# Designing a minibinder for an Lrp family regulator

The target was a DNA-binding transcriptional regulator of the Lrp family from Rhodobacterales, possibly a single domain of the full protein.

Target sequence: MATCVFIQIRCKPGTTYSVADQIALREIHSELYSTSGDFDLLMKLYIPKGEDVGVYINDHLLDIEGIERSLTTMTFKVF

The site comprised an exposed strand near the target's C-terminus and a neighbouring helix with its flanking loops. The binder was an 86-residue miniprotein.

Starting binder sequence: SDGKTYMMTAEQDLNGDNRTTKITINDGLDPDNPLLTVVIDFKTKTVVVIIDSSVKDDVLAVMLEAVENYVRGFDLADFELIIEVN

All structures and binding outcomes described here came from computation, and none was measured.

At the start, the binder's first strand paired with the target strand through backbone hydrogen bonds, in a ladder running from target E68 to V78. The binder's first helix covered target F76 and V78 and reached toward target D52 through V55. Each mutant was made from the parent sequence, meaning the best binder up to that point, and was compared with it.

## The strand pairing and the first helix

The first mutation was Q12E. In the binder's first strand, Q12 had rested against target L62 and made a backbone hydrogen bond with target S70. The mutant ranked better and became the parent sequence. E12 kept both contacts, binder R19 gained a hydrogen bond to target N58, and binder Y70 lost touch with target M74. The new negative charge may have helped position R19.

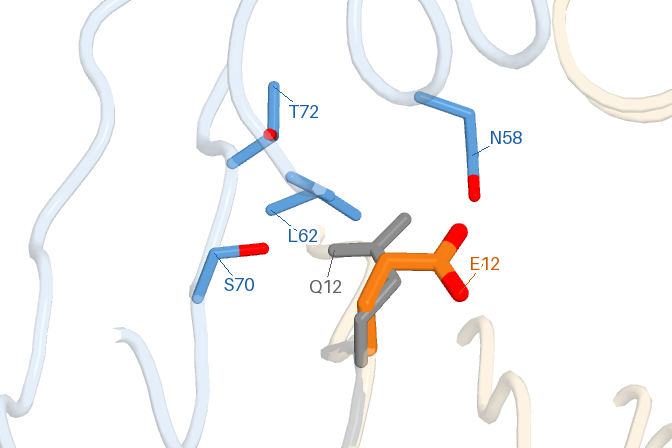
Q12E beside target N58, L62, S70 and T72, with the old side chain gray, the new one orange and target residues blue. These views use one predicted model apiece and draw its polar contacts as dashes; the text counts only contacts that most of the models share.

A66N and G73A both lay in the first helix, where A66 had touched target F76 and G73 had only grazed target D52 and V55. The pair outperformed the parent sequence in silico and was carried forward. N66 stayed on target F76, and A73 now packed against target V55, although a few contacts elsewhere lapsed. Alanine adds a methyl group and suits a helix better than glycine, but either mutation could have supplied the gain.

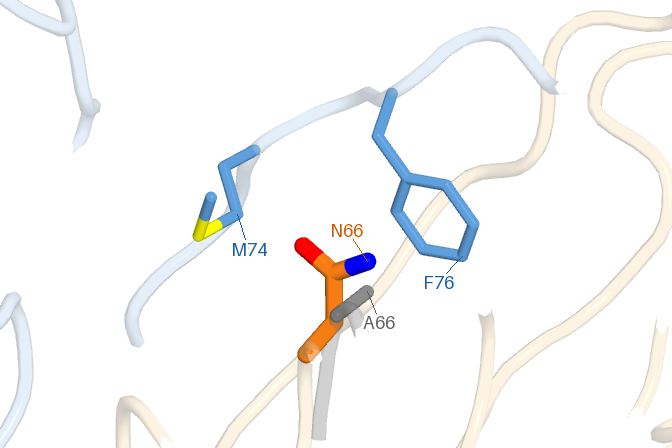
A66N with target M74 and F76.

E68A replaced a binder helix residue that had no lasting contact with the target. Predicted binding was essentially unchanged, and the parent sequence stayed. The alanine made no contact either, so this charge appeared dispensable.

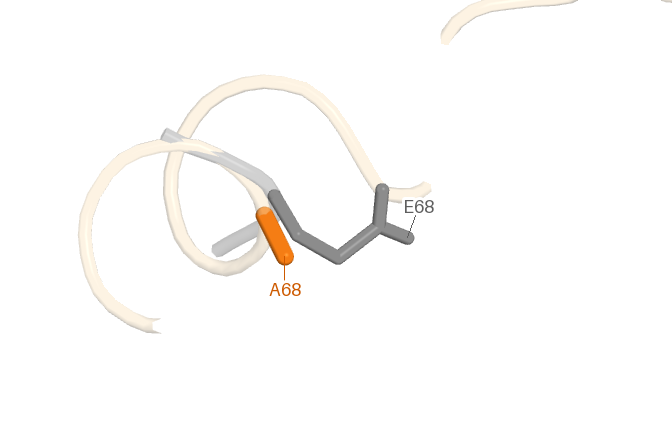
E68A, with no target residue near enough to draw.

T24I changed a second-strand residue out of contact with the target, while N69S changed a helix residue that had brushed target D52, V53 and G54. This mutant was a better predicted binder and became the parent sequence. I24 made no contact, but S69 hydrogen-bonded to the backbone of target V53 and formed a backbone-to-backbone bond with target G54. The small serine may have allowed a closer approach, and isoleucine may have stabilised the binder's own sheet.

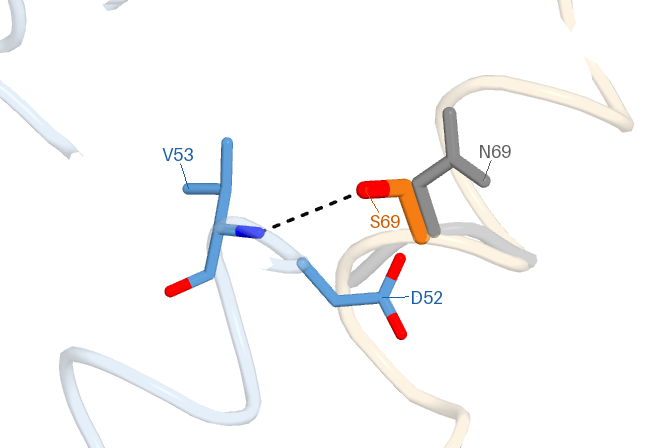
N69S with target D52 and V53.

## Aromatic and polar contacts across the site

Y6W was combined with R19M. In the first strand, Y6 had paired with the backbone of target F76 and packed against target F76 and V78, while the loop residue R19 had bonded to target N58. The mutant ranked far worse and was dropped. W6 retained only the packing on target F76, M19 made no stable contact, and binder S1 and G3 lost their hold on target F79 and V78. The larger ring may have disturbed the strand pairing, while methionine could not replace arginine's hydrogen bond.

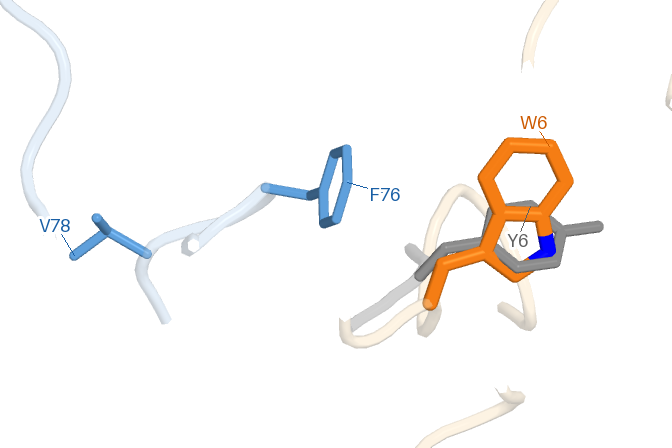
Y6W with target F76 and V78.

E11T and R72Q altered two salt bridges, from binder E11 to target R69 and from binder R72 to target D52. Together they were expected to reduce affinity and were not kept. T11 merely packed on target R69, Q72 hardly reached the target, and binder S69 traded its bonds to target V53 and G54 for one to target D52. Lost charge pairing was a likely cause, though the two bridges were not tested separately.

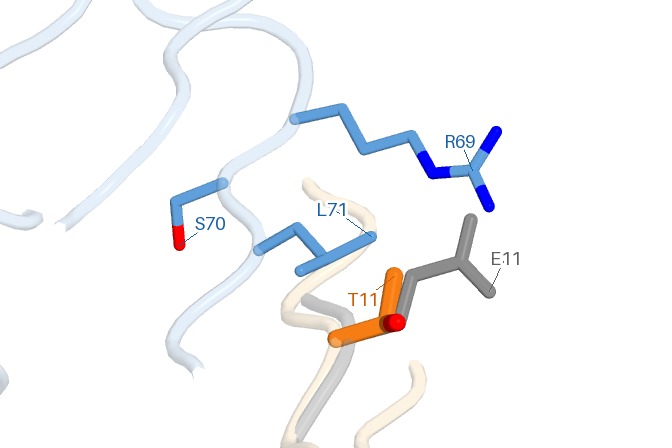
E11T with target R69, S70 and L71.

N15D changed a loop residue that had made a backbone bond with target E68, and N66H changed a helix residue lying on target F76. The mutant ranked about level with the parent sequence, which was retained. D15 kept only a faint contact with target E68, and H66 still packed on target F76. Both positions seemed tolerant, unless opposing effects cancelled.

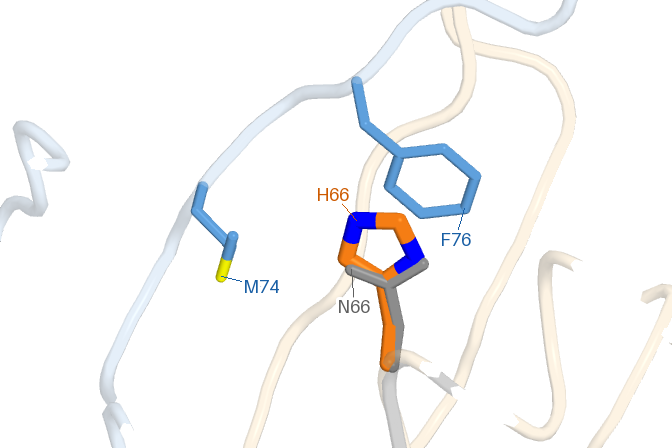
N66H with target M74 and F76.

R19H, V59A and F74L came together. Binder R19 had bonded to target N58, V59 in the helix had packed on target V78, and the loop residue F74 had just skimmed target N58. The result was a much poorer predicted binder and was discarded. H19 and L74 made no stable contact, while A59 still touched target V78. All three side chains were shorter or smaller, so lost reach and thinner packing could both have contributed.

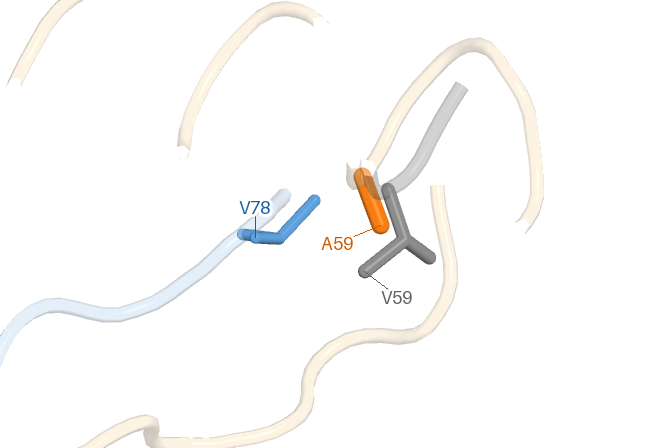
V59A with target V78.

## Positions away from the contact surface

K22V, in the second strand, was joined by E68A and V71L in the helix. None of the original residues had touched the target consistently. The mutant was predicted to bind better and became the parent sequence. The new side chains also stayed off the target, but binder S69 added a backbone bond with target V53, and binder A73 extended its packing to target G54 and N58. Since E68A alone had been neutral, K22V or V71L probably mattered more, perhaps by settling the fold: valine favors strands and leucine favors helices.

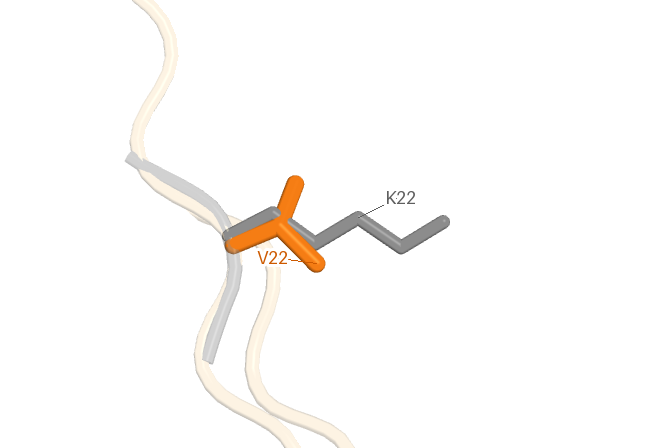
K22V, with no target residue within drawing range.

## The hydrophobic patch and the binder's N-terminus

Y6N and M7Q changed adjacent strand residues. Y6 had lain across target F76 and V78, and M7 had touched target T73. This mutant underperformed badly in silico and was set aside. N6 scarcely touched target F76, Q7 lost its contact, and binder S1 and G3 again came away from the target. Polar amides were probably poor substitutes for nonpolar packing here.

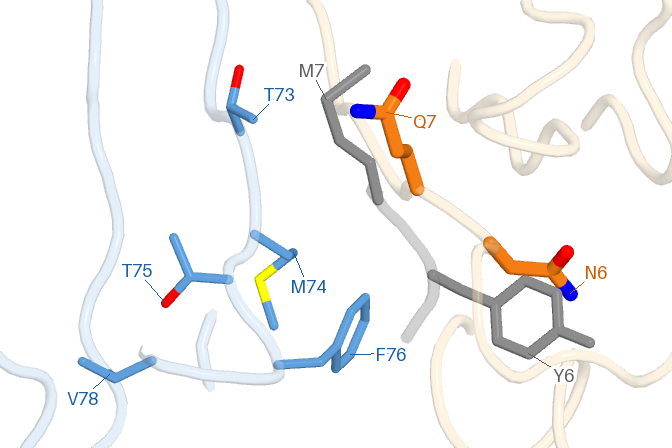
Y6N and M7Q with target T73, M74, T75, F76 and V78.

Y6T and R19Q again replaced the ring on target F76 and V78 and the hydrogen-bond donor to target N58. A large reduction in affinity was predicted, so the parent sequence stood. T6 made only glancing contacts, Q19 made none that lasted, and binder G3 and K4 both lost their backbone bonds to target V78. Threonine was probably too small to cover the patch, and glutamine may have been too short to reach.

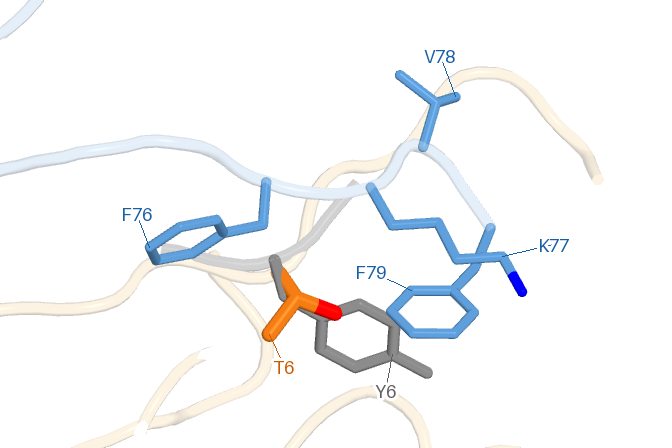
Y6T with target F76, K77, V78 and F79.

V62W and M63W lay in the helix, where V62 had packed on target F76 and V78, and M63 on target F76. The double mutant ranked far worse and was rejected. W62 kept both contacts, but W63 only grazed target V78, and binder S69 lost its bonds to target V53. Two bulky rings may have shifted the helix out of position.

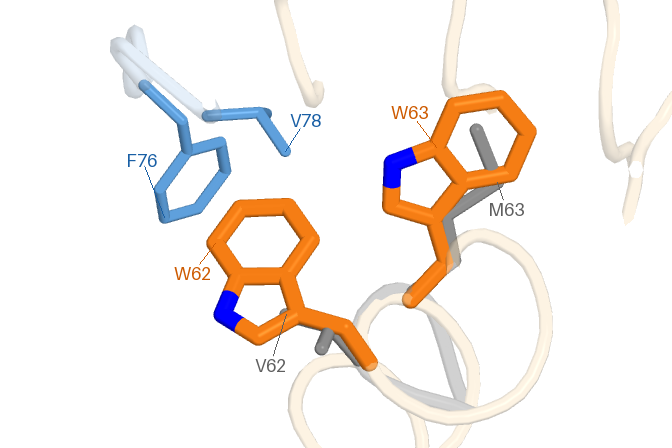
V62W and M63W with target F76 and V78.

K4M and A10G changed strand residues whose backbones had paired with target V78 and T72, respectively. The mutant was predicted to bind worse and was not kept. Both pairings survived, although binder S1 lost its hydrogen bond to target F79 and binder M63 left target F76. Glycine's flexibility may have weakened the strand, but the contacts did not settle the cause.

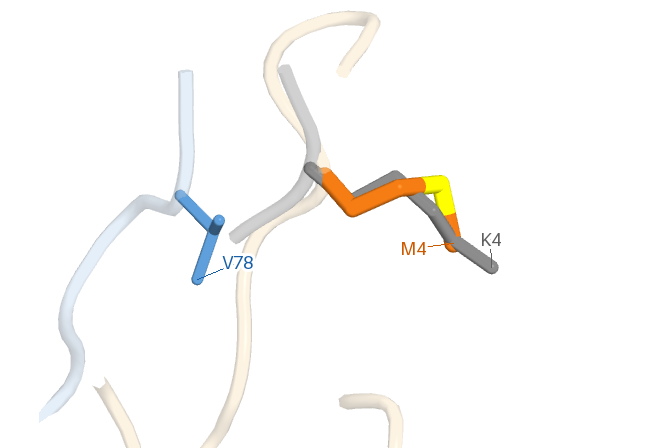
K4M with target V78.

M8V was made alone, at a strand residue that had both paired with and packed on target M74. It underperformed in silico, leaving the parent sequence in place. V8 kept those contacts and added target F76, but binder T9, V59 and M63 lost their packing on target T73, V78 and F76, respectively. The branched valine may have fitted less well than flexible methionine, displacing its neighbours.

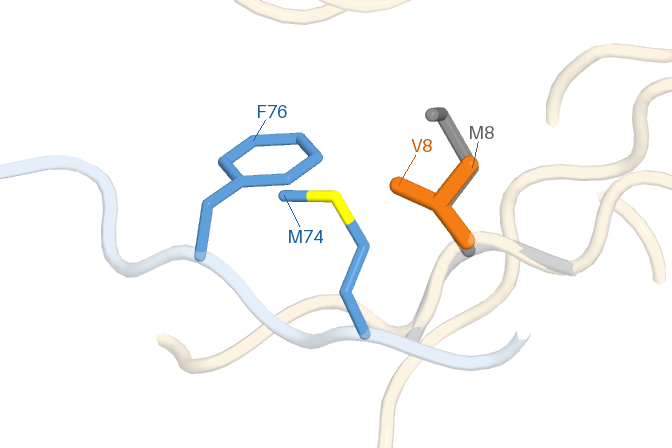
M8V with target M74 and F76.

Y6I was paired with S69M. Y6 had covered target F76 and V78, and S69 had bonded to the backbone of target V53 and G54. This was a far poorer predicted binder and was dropped. I6 preserved the tyrosine's contacts, yet binder S1 and G3 again detached, and M69 kept only the bond to target G54. Hydrophobicity alone may not have been enough at position 6, although the loss of serine's hydroxyl could also have been responsible.

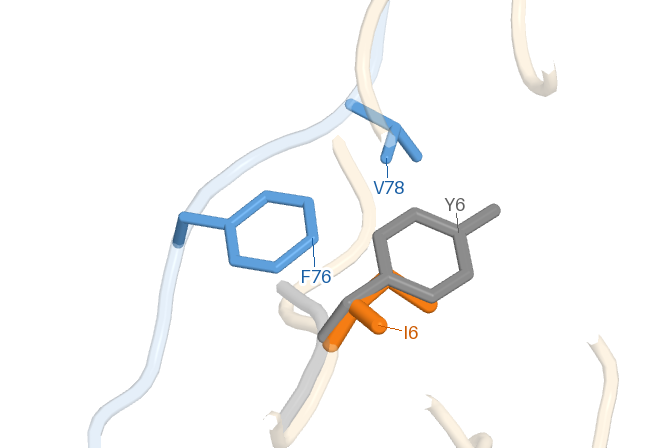
Y6I with target F76 and V78.

## The ends of the paired strand

G3L, D13H and R72N were made together. G3 had paired with target V78, D13 had lightly touched target E68 and R69, and R72 had formed the salt bridge with target D52. The mutant ranked worse and was not adopted. L3 packed on target K77 and F79 but lost the backbone bond, H13 packed on target R69, and N72 hydrogen-bonded to target D52. The added packing apparently did not make up for the lost strand bond and charge pair.

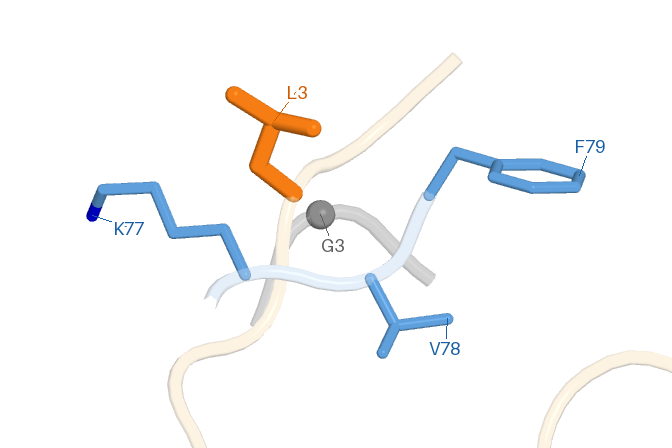
G3L with target K77, V78 and F79.

E12K reversed the charge of the residue lying on target L62, and A73R enlarged the one packed against target G54, V55 and N58. The combination was expected to reduce affinity sharply and was discarded. K12 left target L62 and bonded to target N58, which binder R19 no longer held. R73 gained a salt bridge with target D59 but kept only target V55 among its former partners. Lysine may have repelled R19, and arginine may have crowded a close fit.

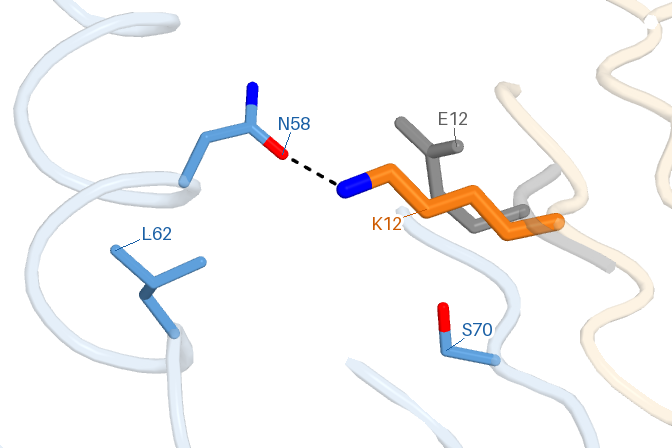
E12K with target N58, L62 and S70.

K4V, E12A and L14K spanned the pairing. K4 had bonded to the backbone of target V78, E12 had packed on target L62, and the loop residue L14 on target L62 and E68. The mutant was predicted to bind worse and was not kept. V4 lost its backbone bond, and neither A12 nor K14 packed on target L62, although K14 bonded to its backbone. The bond from binder R19 to target N58 vanished again, consistent with E12 supporting it.

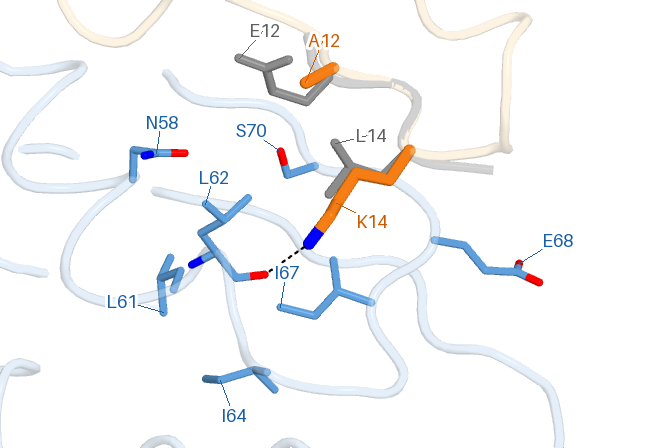
L14K and E12A with target N58, L61, L62, I64, I67, E68 and S70.

K4F and A10V put larger side chains on the residues paired with target V78 and T72. This mutant underperformed in silico and was dropped. Both backbone bonds persisted, but binder S1 and G3 lost their contacts with target F79 and V78. The extra bulk may have loosened that end of the strand.

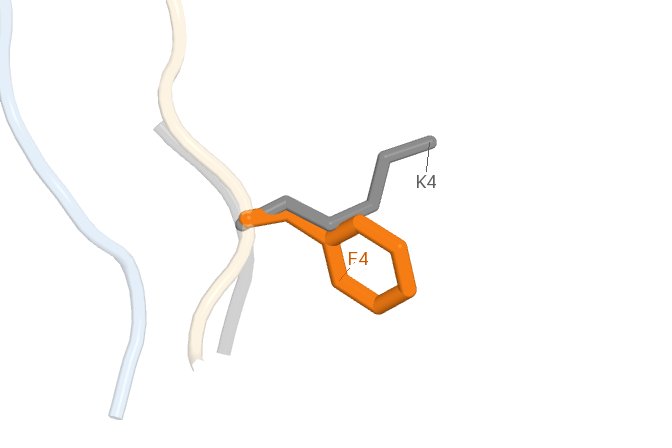
K4F, with no target residue close enough to draw.

## The resulting complex

The best design was the parent sequence established by K22V, E68A and V71L, which also carried Q12E, T24I, A66N, N69S and G73A. It ranked far better than the starting binder, and its interface was predicted with confidence.

Final binder sequence: SDGKTYMMTAEEDLNGDNRTTVIIINDGLDPDNPLLTVVIDFKTKTVVVIIDSSVKDDVLAVMLENVASYLRAFDLADFELIIEVN

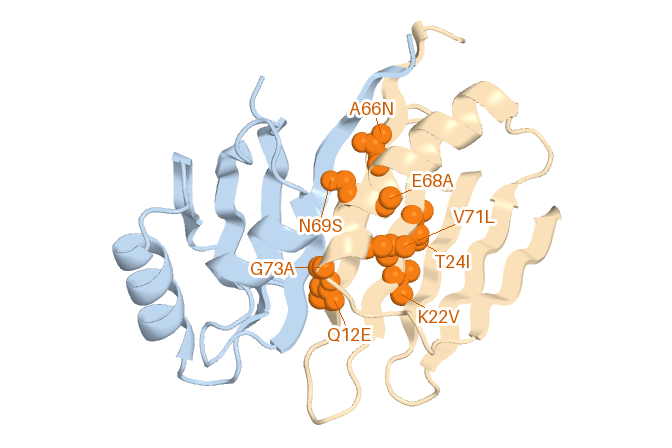
The whole final complex, with the target pale blue, the binder pale orange and side chains that differ from the start as orange spheres.

## What the target wants from a binder

The predictions favored an unbroken strand pairing from target E68 to V78, with binder S1 holding target F79. They favored Y6 over target F76 and V78, flexible M8 on target M74, and moderately sized nonpolar helix residues at binder positions 59, 62 and 63. All four replacements of Y6 ranked far worse and loosened the binder's N-terminus, though each came with a second mutation.

Around the target helix, the models preferred small side chains at binder positions 69 and 73, an acidic E12 with R19 reaching target N58, and L14 against target L62. They also favored keeping the salt bridges from binder E11 to target R69 and from binder R72 to target D52. Binder positions 15, 66 and 68 appeared more forgiving, and residues suited to their strand or helix may have helped away from the interface.

The changes to avoid, on these predictions, were bulky rings at binder positions 62 and 63, a positive charge at 12, and substitutions that bought a new contact at the cost of backbone pairing.